# Mutating a minibinder against a Thermococcus YbhB/YbcL family protein

The target, a Raf kinase inhibitor-like protein: MDLEIGSVFHNGEYIPVEFTCDGENVNPPIFIGHIDPEVKSLVIIMDDPDAPGGTFTHWIAWNIPPLGEIPKGVPKQPEVDAPVHVIQGRNDFGMVGYGGPCPPRGHGIHHYHFKVYGLDTTLNLRPGSGRRELEEAMKGHVVQWGELVGLYRRD

The starting binder, 67 residues long: DDDDLVLTEEDIDYLEFLAEMLVFGLRELARSGDRDPEEFEAIVENHAEKFDALMAEIRRRREQGLV

The site is mostly loops around the target's strand residue F56. The binder's first helix lies against target P52, F56, F93 and P104, and its second against target D92 through M95. Structures and outcomes alike come from a predictive model's assessment of the interface, and none is measured.

## Round 1: D13P

What does proline do in the first helix? Binder D13 only grazes target P52 and H107.

Predicted binding is much weaker. P13 still brushes target P52, but proline lacks a backbone NH and probably distorts the helix.

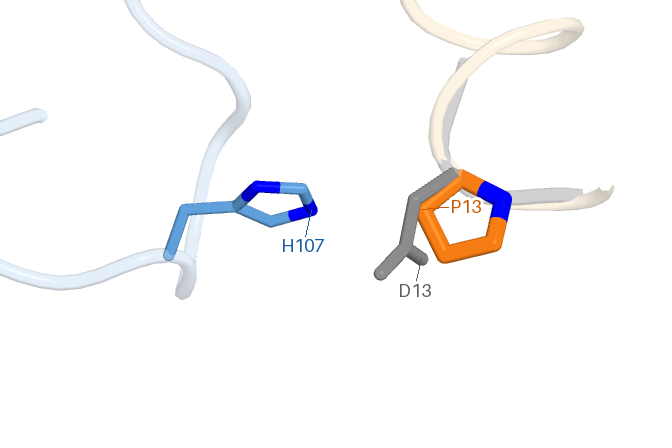
D13P near target H107, with the old side chain gray, the new one orange and target residues blue. The close-ups each come from a single predicted structure, whose polar contacts are dashed; only those that persist from model to model count as bonds in the text.

## Round 2: E9D, F17W, L22Y

How does a larger ring at 17 fare alongside two peripheral mutations? Binder F17 rests on target A51, P52, F56 and P104, while E9 and L22 make no lasting target contact.

The design falls far behind in the prediction. W17 keeps those partners and hydrogen-bonds to the target C102 backbone, and D9 and Y22 stay off the target. Binder M21 loses target F56, and binder H47 loses target F93. No single mutation can be blamed.

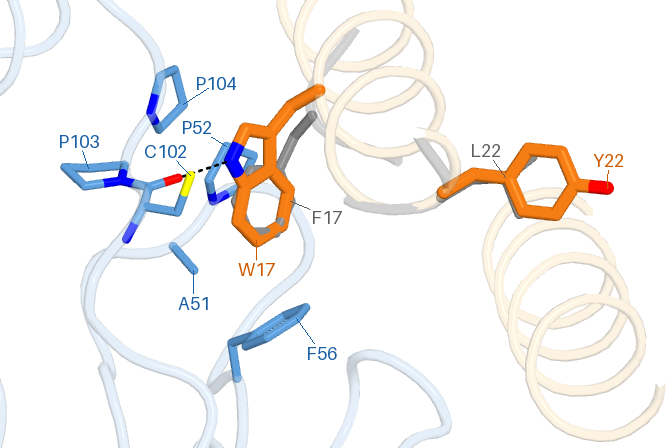
F17W and L22Y, with target A51, P52, F56 and C102 through P104.

## Round 3: M21Y, E28L, K50H

What if three contact residues change together? Binder M21 lies against target F56, F93 and C102. Binder E28 hydrogen-bonds to target N25 and touches M95, and binder K50 forms a salt bridge with target D92.

By the model, this variant is far less likely to bind, and it cannot be placed reliably. Crowding at 21 or lost polar partnerships could be responsible.

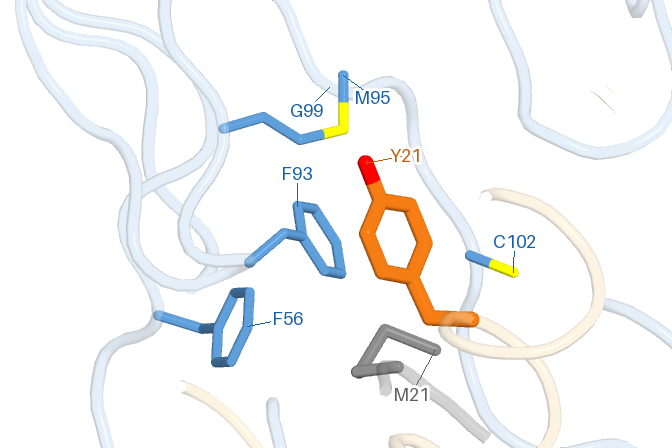
M21Y among target F56, F93, M95, G99 and C102.

## Round 4: A42Y

How does the second helix take an added ring? Binder A42 just brushes target G94.

Predicted affinity is much lower. Y42 leans on target R90 and G94, so it adds contact, but its bulk may keep the helix from settling against this loop.

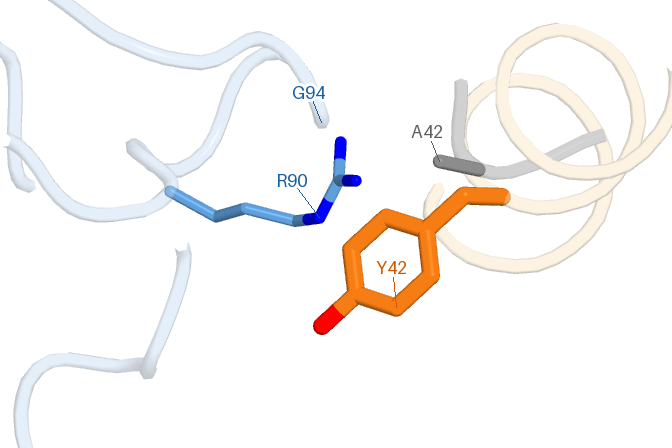
A42Y beside target R90 and G94.

## Round 5: V44I

Does one more carbon matter at 44? Binder V44 has no persistent contact with the target.

Predicted binding is essentially unchanged. I44 also stays clear of the target, as expected for a conservative mutation outside the interface. The starting design remains the running best.

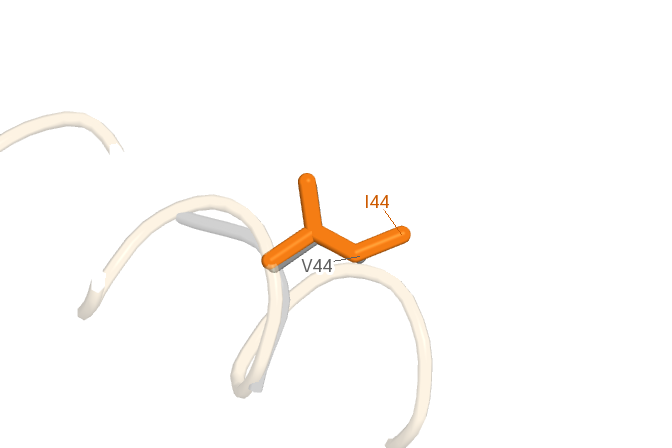
V44I, with no target residue near enough to draw.

## Round 6: G25R

What happens when glycine becomes arginine? Binder G25 makes only glancing contact with target M95.

The variant underperforms badly in silico, with no dependable bound arrangement. A long, charged side chain probably cannot fit against this largely nonpolar part of the target.

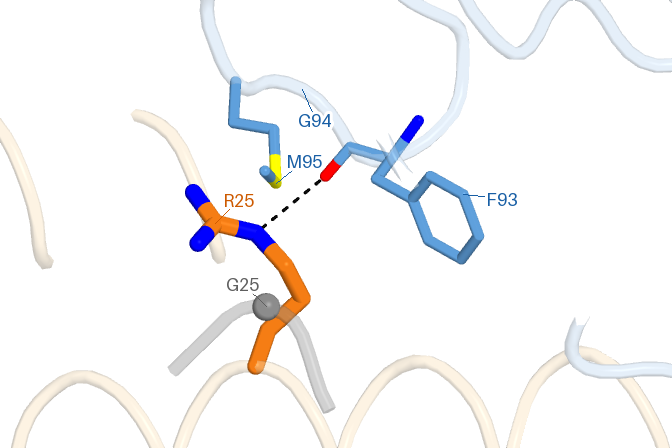
G25R near target F93, G94 and M95.

## Round 7: F17K

Can lysine stand in for phenylalanine? Binder F17 sits among target A51, P52, F56 and P104.

Predicted affinity drops sharply, and the model finds no convincing placement. Lysine likely brings a charge into a hydrophobic patch while removing the flat ring that covers it.

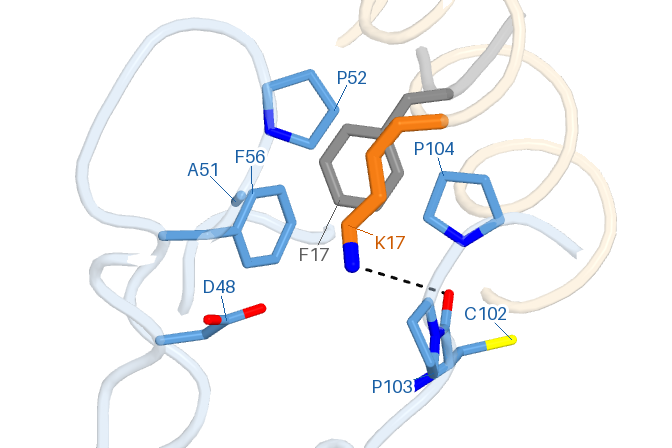
F17K with surrounding target residues, including A51, P52, F56 and P104.

## Round 8: F24K

How does the same swap play out at 24? Binder F24 contacts target C21, N25 and F93.

Predicted binding is weaker. K24 reaches target C21, F93 and C102, but lies near the positive target R154. Repulsion and the missing ring may both contribute.

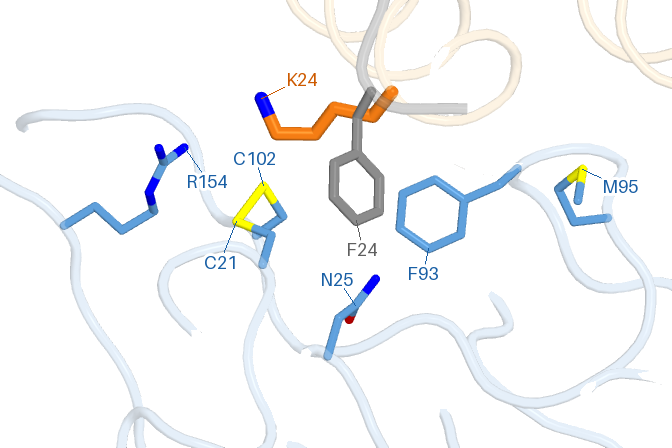
F24K with target C21, N25, F93, M95, C102 and R154.

## Round 9: F17W, G25A, N46A

What does tryptophan do in the company of two alanines? Binder F17 covers the patch around target P52 and F56, and binder G25 skims target M95. Binder N46 hydrogen-bonds to the target D92 backbone and touches G94.

This design comes out ahead in the prediction and becomes the running best, carrying all three mutations forward. W17 lies on target P52, F56 and P104 and hydrogen-bonds to the C102 backbone. A25 rests on target M95, while A46 only grazes target D92 through G94. Binder K50 gains target F56 as binder M21 loses it.

The indole NH and alanine's preference for helices are plausible contributors, but none is isolated. Since F17W also appears in round 2, its companions evidently matter.

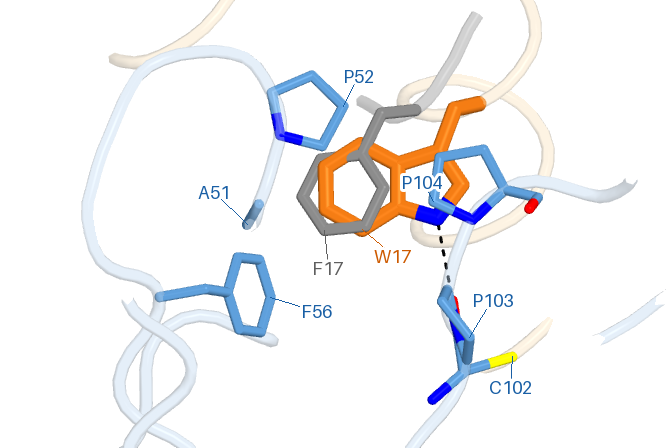
F17W with target A51, P52, F56 and C102 through P104.

## Round 10: F24Y, A42L, K50M

What follows from adding a hydroxyl and two nonpolar chains? In the running best, binder F24 touches target C21, N25 and F93, binder A42 meets target R90, and binder K50 lies on target F56 and D92.

Predicted affinity is far lower. Y24 gains a hydrogen bond to target N25 while binder E28 loses its own, suggesting competition. L42 stays on target R90, and M50 keeps target F56 but loses D92. Any of these mutations could carry the cost.

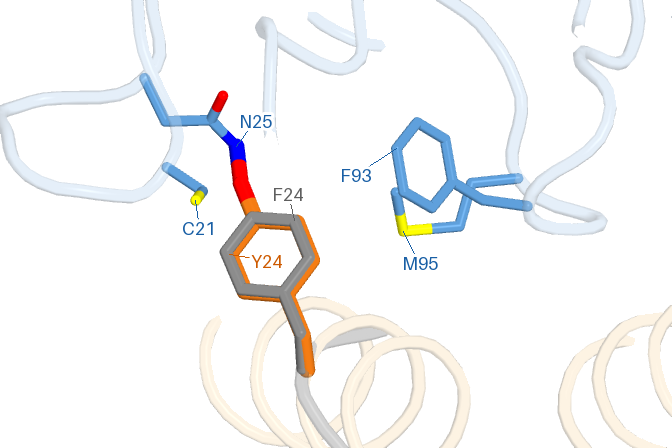
F24Y with target C21, N25, F93 and M95.

## Round 11: I43Y

How does an aromatic side chain suit 43? Binder I43 rests against target G94 and M95.

By the model, binding is much less likely. Y43 keeps both partners, but binder E28 loses a salt bridge that the running best makes with target K76. The larger ring may shift how the helices sit.

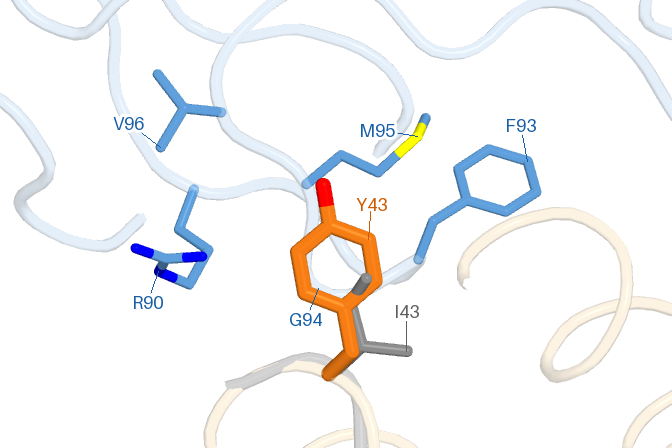
I43Y beside target R90 and F93 through V96.

## Round 12: A42S

What does a small polar residue do at 42? Binder A42 touches target R90.

The prediction puts the two designs about level, and A42 stays. S42 hydrogen-bonds to target R90 and the G94 backbone. Those bonds may merely replace ones to water, while serine's small size avoids the crowding suspected for tyrosine.

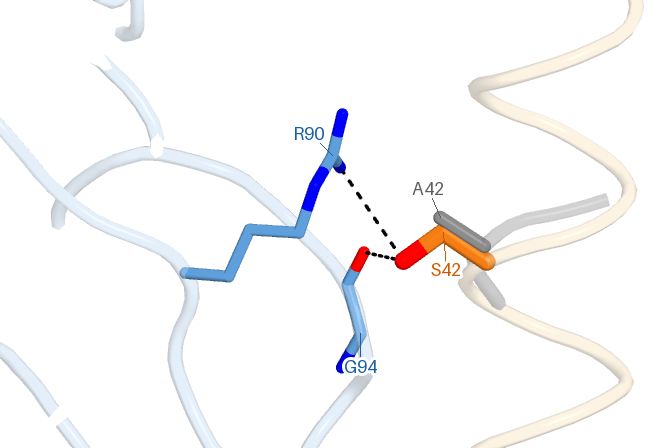
A42S beside target R90 and G94.

## Round 13: I43V

What if 43 shrinks by one carbon? Binder I43 contacts target G94 and M95.

Predicted affinity hardly moves, so I43 is retained. V43 keeps only target G94, but binder L29 picks up target M95, perhaps compensating.

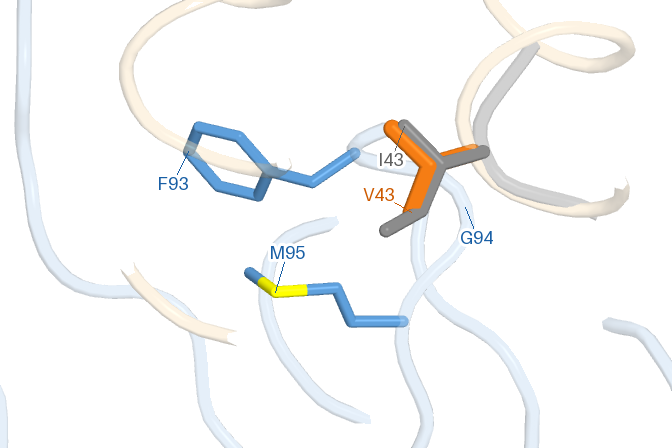
I43V with target F93, G94 and M95.

## Round 14: D13I

How does a branched hydrocarbon compare with aspartate? In the running best, binder D13 has no consistent target partner.

The variant outperforms in silico and becomes the running best. I13 settles against target P104 and H107, probably extending the nonpolar surface beside binder W17. Unlike proline, it keeps the backbone NH that a helix uses.

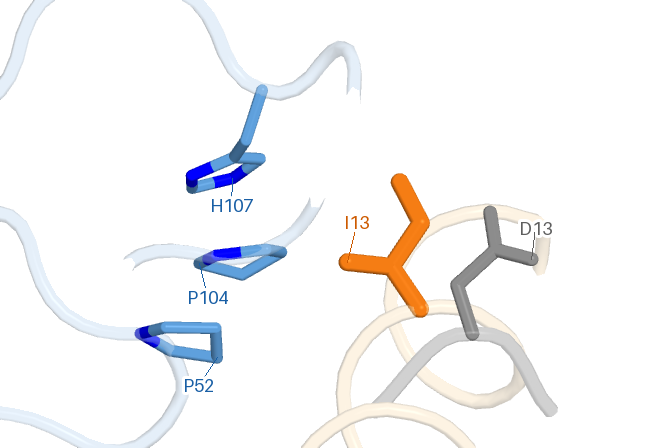
D13I with target P52, P104 and H107.

## Round 15: W17Y, E20R, E39S

What comes of changing a ring and two acids? Binder W17 covers the patch around target F56 and hydrogen-bonds to the target C102 backbone. Binder E20 and E39 form salt bridges with target R154 and R90, respectively.

Predicted binding is weaker. Y17 keeps the packing without the hydrogen bond, R20 has no stable partner, and S39 only brushes target R90. Binder I13 also slips from target P104 and H107 to P52. The lost polar interactions are likely causes, though their effects cannot be separated.

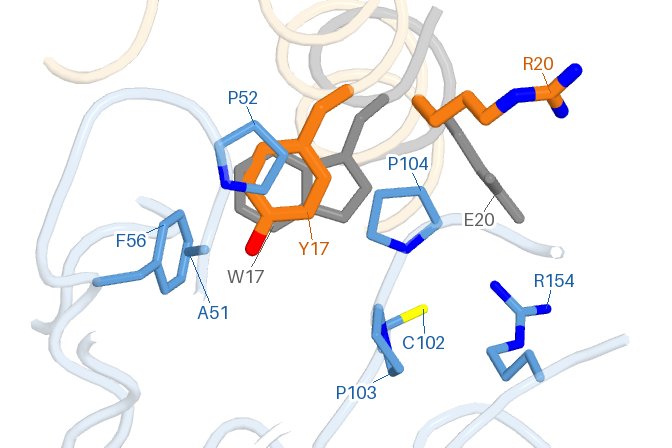
W17Y and E20R, with target residues including F56, C102, P104 and R154.

## Round 16: I13A, W17Y, A42R

What if two side chains shrink while another grows? Binder I13 touches target P104 and H107, binder W17 bonds to the target C102 backbone, and binder A42 meets target R90.

The design comes out behind in the prediction. A13 merely grazes target P52, Y17 again lacks the backbone bond, and R42 puts positive charge beside target R90. Each is a plausible cost.

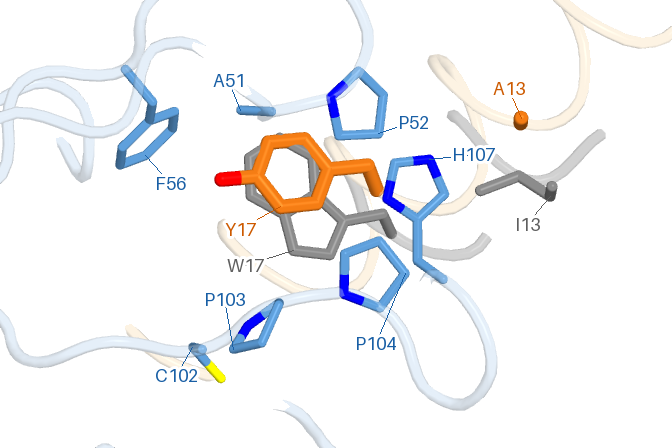
W17Y and I13A, with target residues including P52, F56, C102, P104 and H107.

## Round 17: Y14V, E28H, A42E

How does moving an acid between helices, and trimming a ring, play out? Binder Y14 lies on target P52 and G53. Binder E28 engages target N25, K76 and M95, and binder A42 touches target R90.

Predicted affinity is lower. V14 keeps only target P52. H28 touches target K76 and M95 without the salt bridge or the N25 hydrogen bond. E42 forms no salt bridge with target R90, and binder E39 loses its own. These losses probably outweigh the packing gained elsewhere.

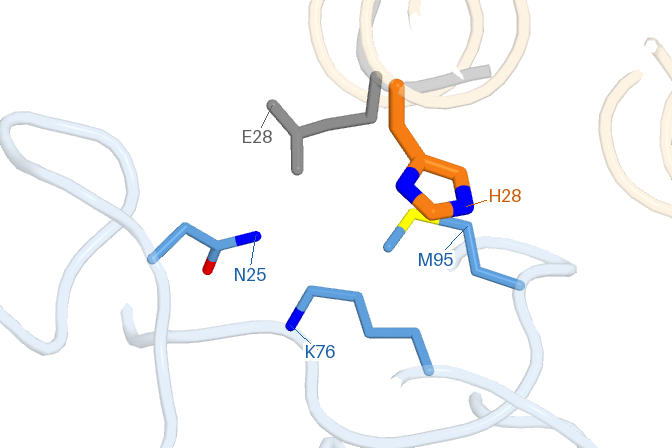
E28H with target N25, K76 and M95.

## Round 18: Y14E, A25S, I43D

What do polar residues do at three packing positions? Binder Y14 covers target P52 and G53, binder A25 meets target M95, and binder I43 touches target G94 and M95.

The model rates binding far less likely. E14 keeps its partners, S25 hydrogen-bonds to the target F93 backbone, and D43 trades its packing for a salt bridge with target R90. Meanwhile, binder I13 loses target P104 and H107, and binder E20 loses target R154. The binder seems to shift, giving up contacts along its first helix.

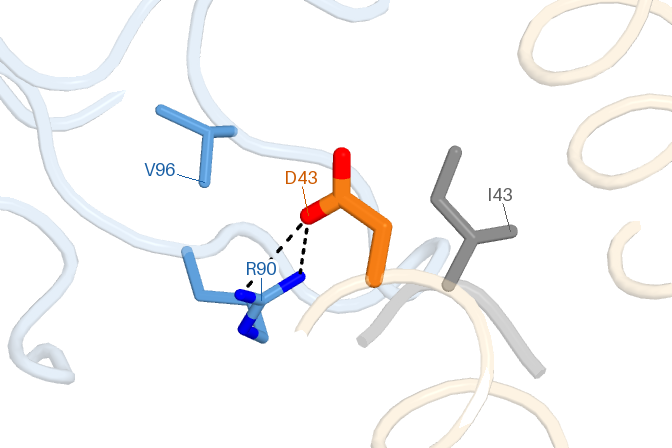
I43D with target R90 and V96, the old binder overlaid on the new pose.

## Round 19: Y14M, E28D, I43L

What happens when each replacement keeps some of the old chemistry? Binder Y14 rests on target P52 and G53, binder E28 engages target N25, K76 and M95, and binder I43 lies on target G94 and M95.

Predicted binding is much weaker. D28 and L43 keep their partners, while M14 loses target G53. Binder I13, A42 and K50 lose target H107, R90 and F56, respectively. These modest changes do not readily explain so large a drop.

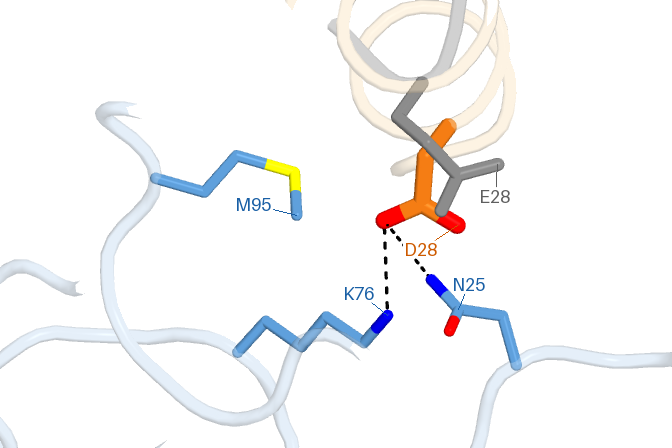
D28 replacing E28, with target N25, K76 and M95.

## The resulting design

The overall best comes from round 14 and carries D13I, F17W, G25A and N46A. Its interface is modelled with confidence, and its predicted binding is far stronger than the starting design's.

Its sequence: DDDDLVLTEEDIIYLEWLAEMLVFALRELARSGDRDPEEFEAIVEAHAEKFDALMAEIRRRREQGLV

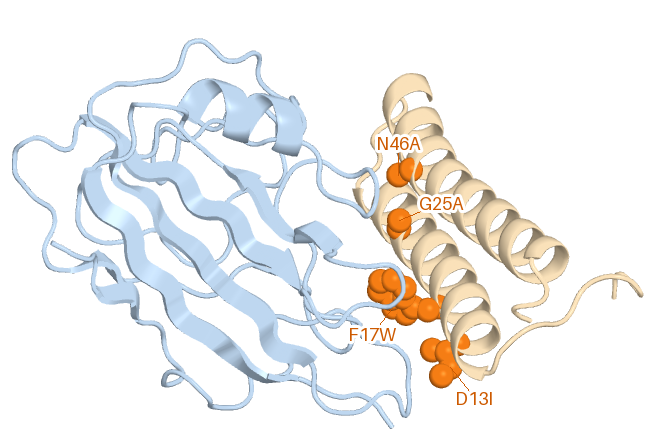
The final complex, with the target pale blue, the binder pale orange and the mutated side chains as orange spheres.

## What this target wants

The predictions favor a nonpolar face on the binder's first helix: isoleucine at 13 against target P104 and H107, and aromatic rings at 17 and 24 against the patches around target F56 and F93. Tryptophan at 17 can also bond to the target C102 backbone. Binder Y14 and M21 complete this face, although neither is tested alone.

Near target R90, G94 and M95, the model prefers compact side chains: alanine at 25, alanine or serine at 42, and isoleucine or valine at 43. Around the edge, the best design pairs binder E20, E28 and E39 with target R154, K76 and R90, and lays binder K50 against target F56 and D92. Support for these comes only from combined mutations.

The predictions argue against proline at 13, lysine at 17 or 24, arginine at 25, and tyrosine at 42 or 43. They also show that a new hydrogen bond or salt bridge need not improve a design, especially when existing contacts are lost.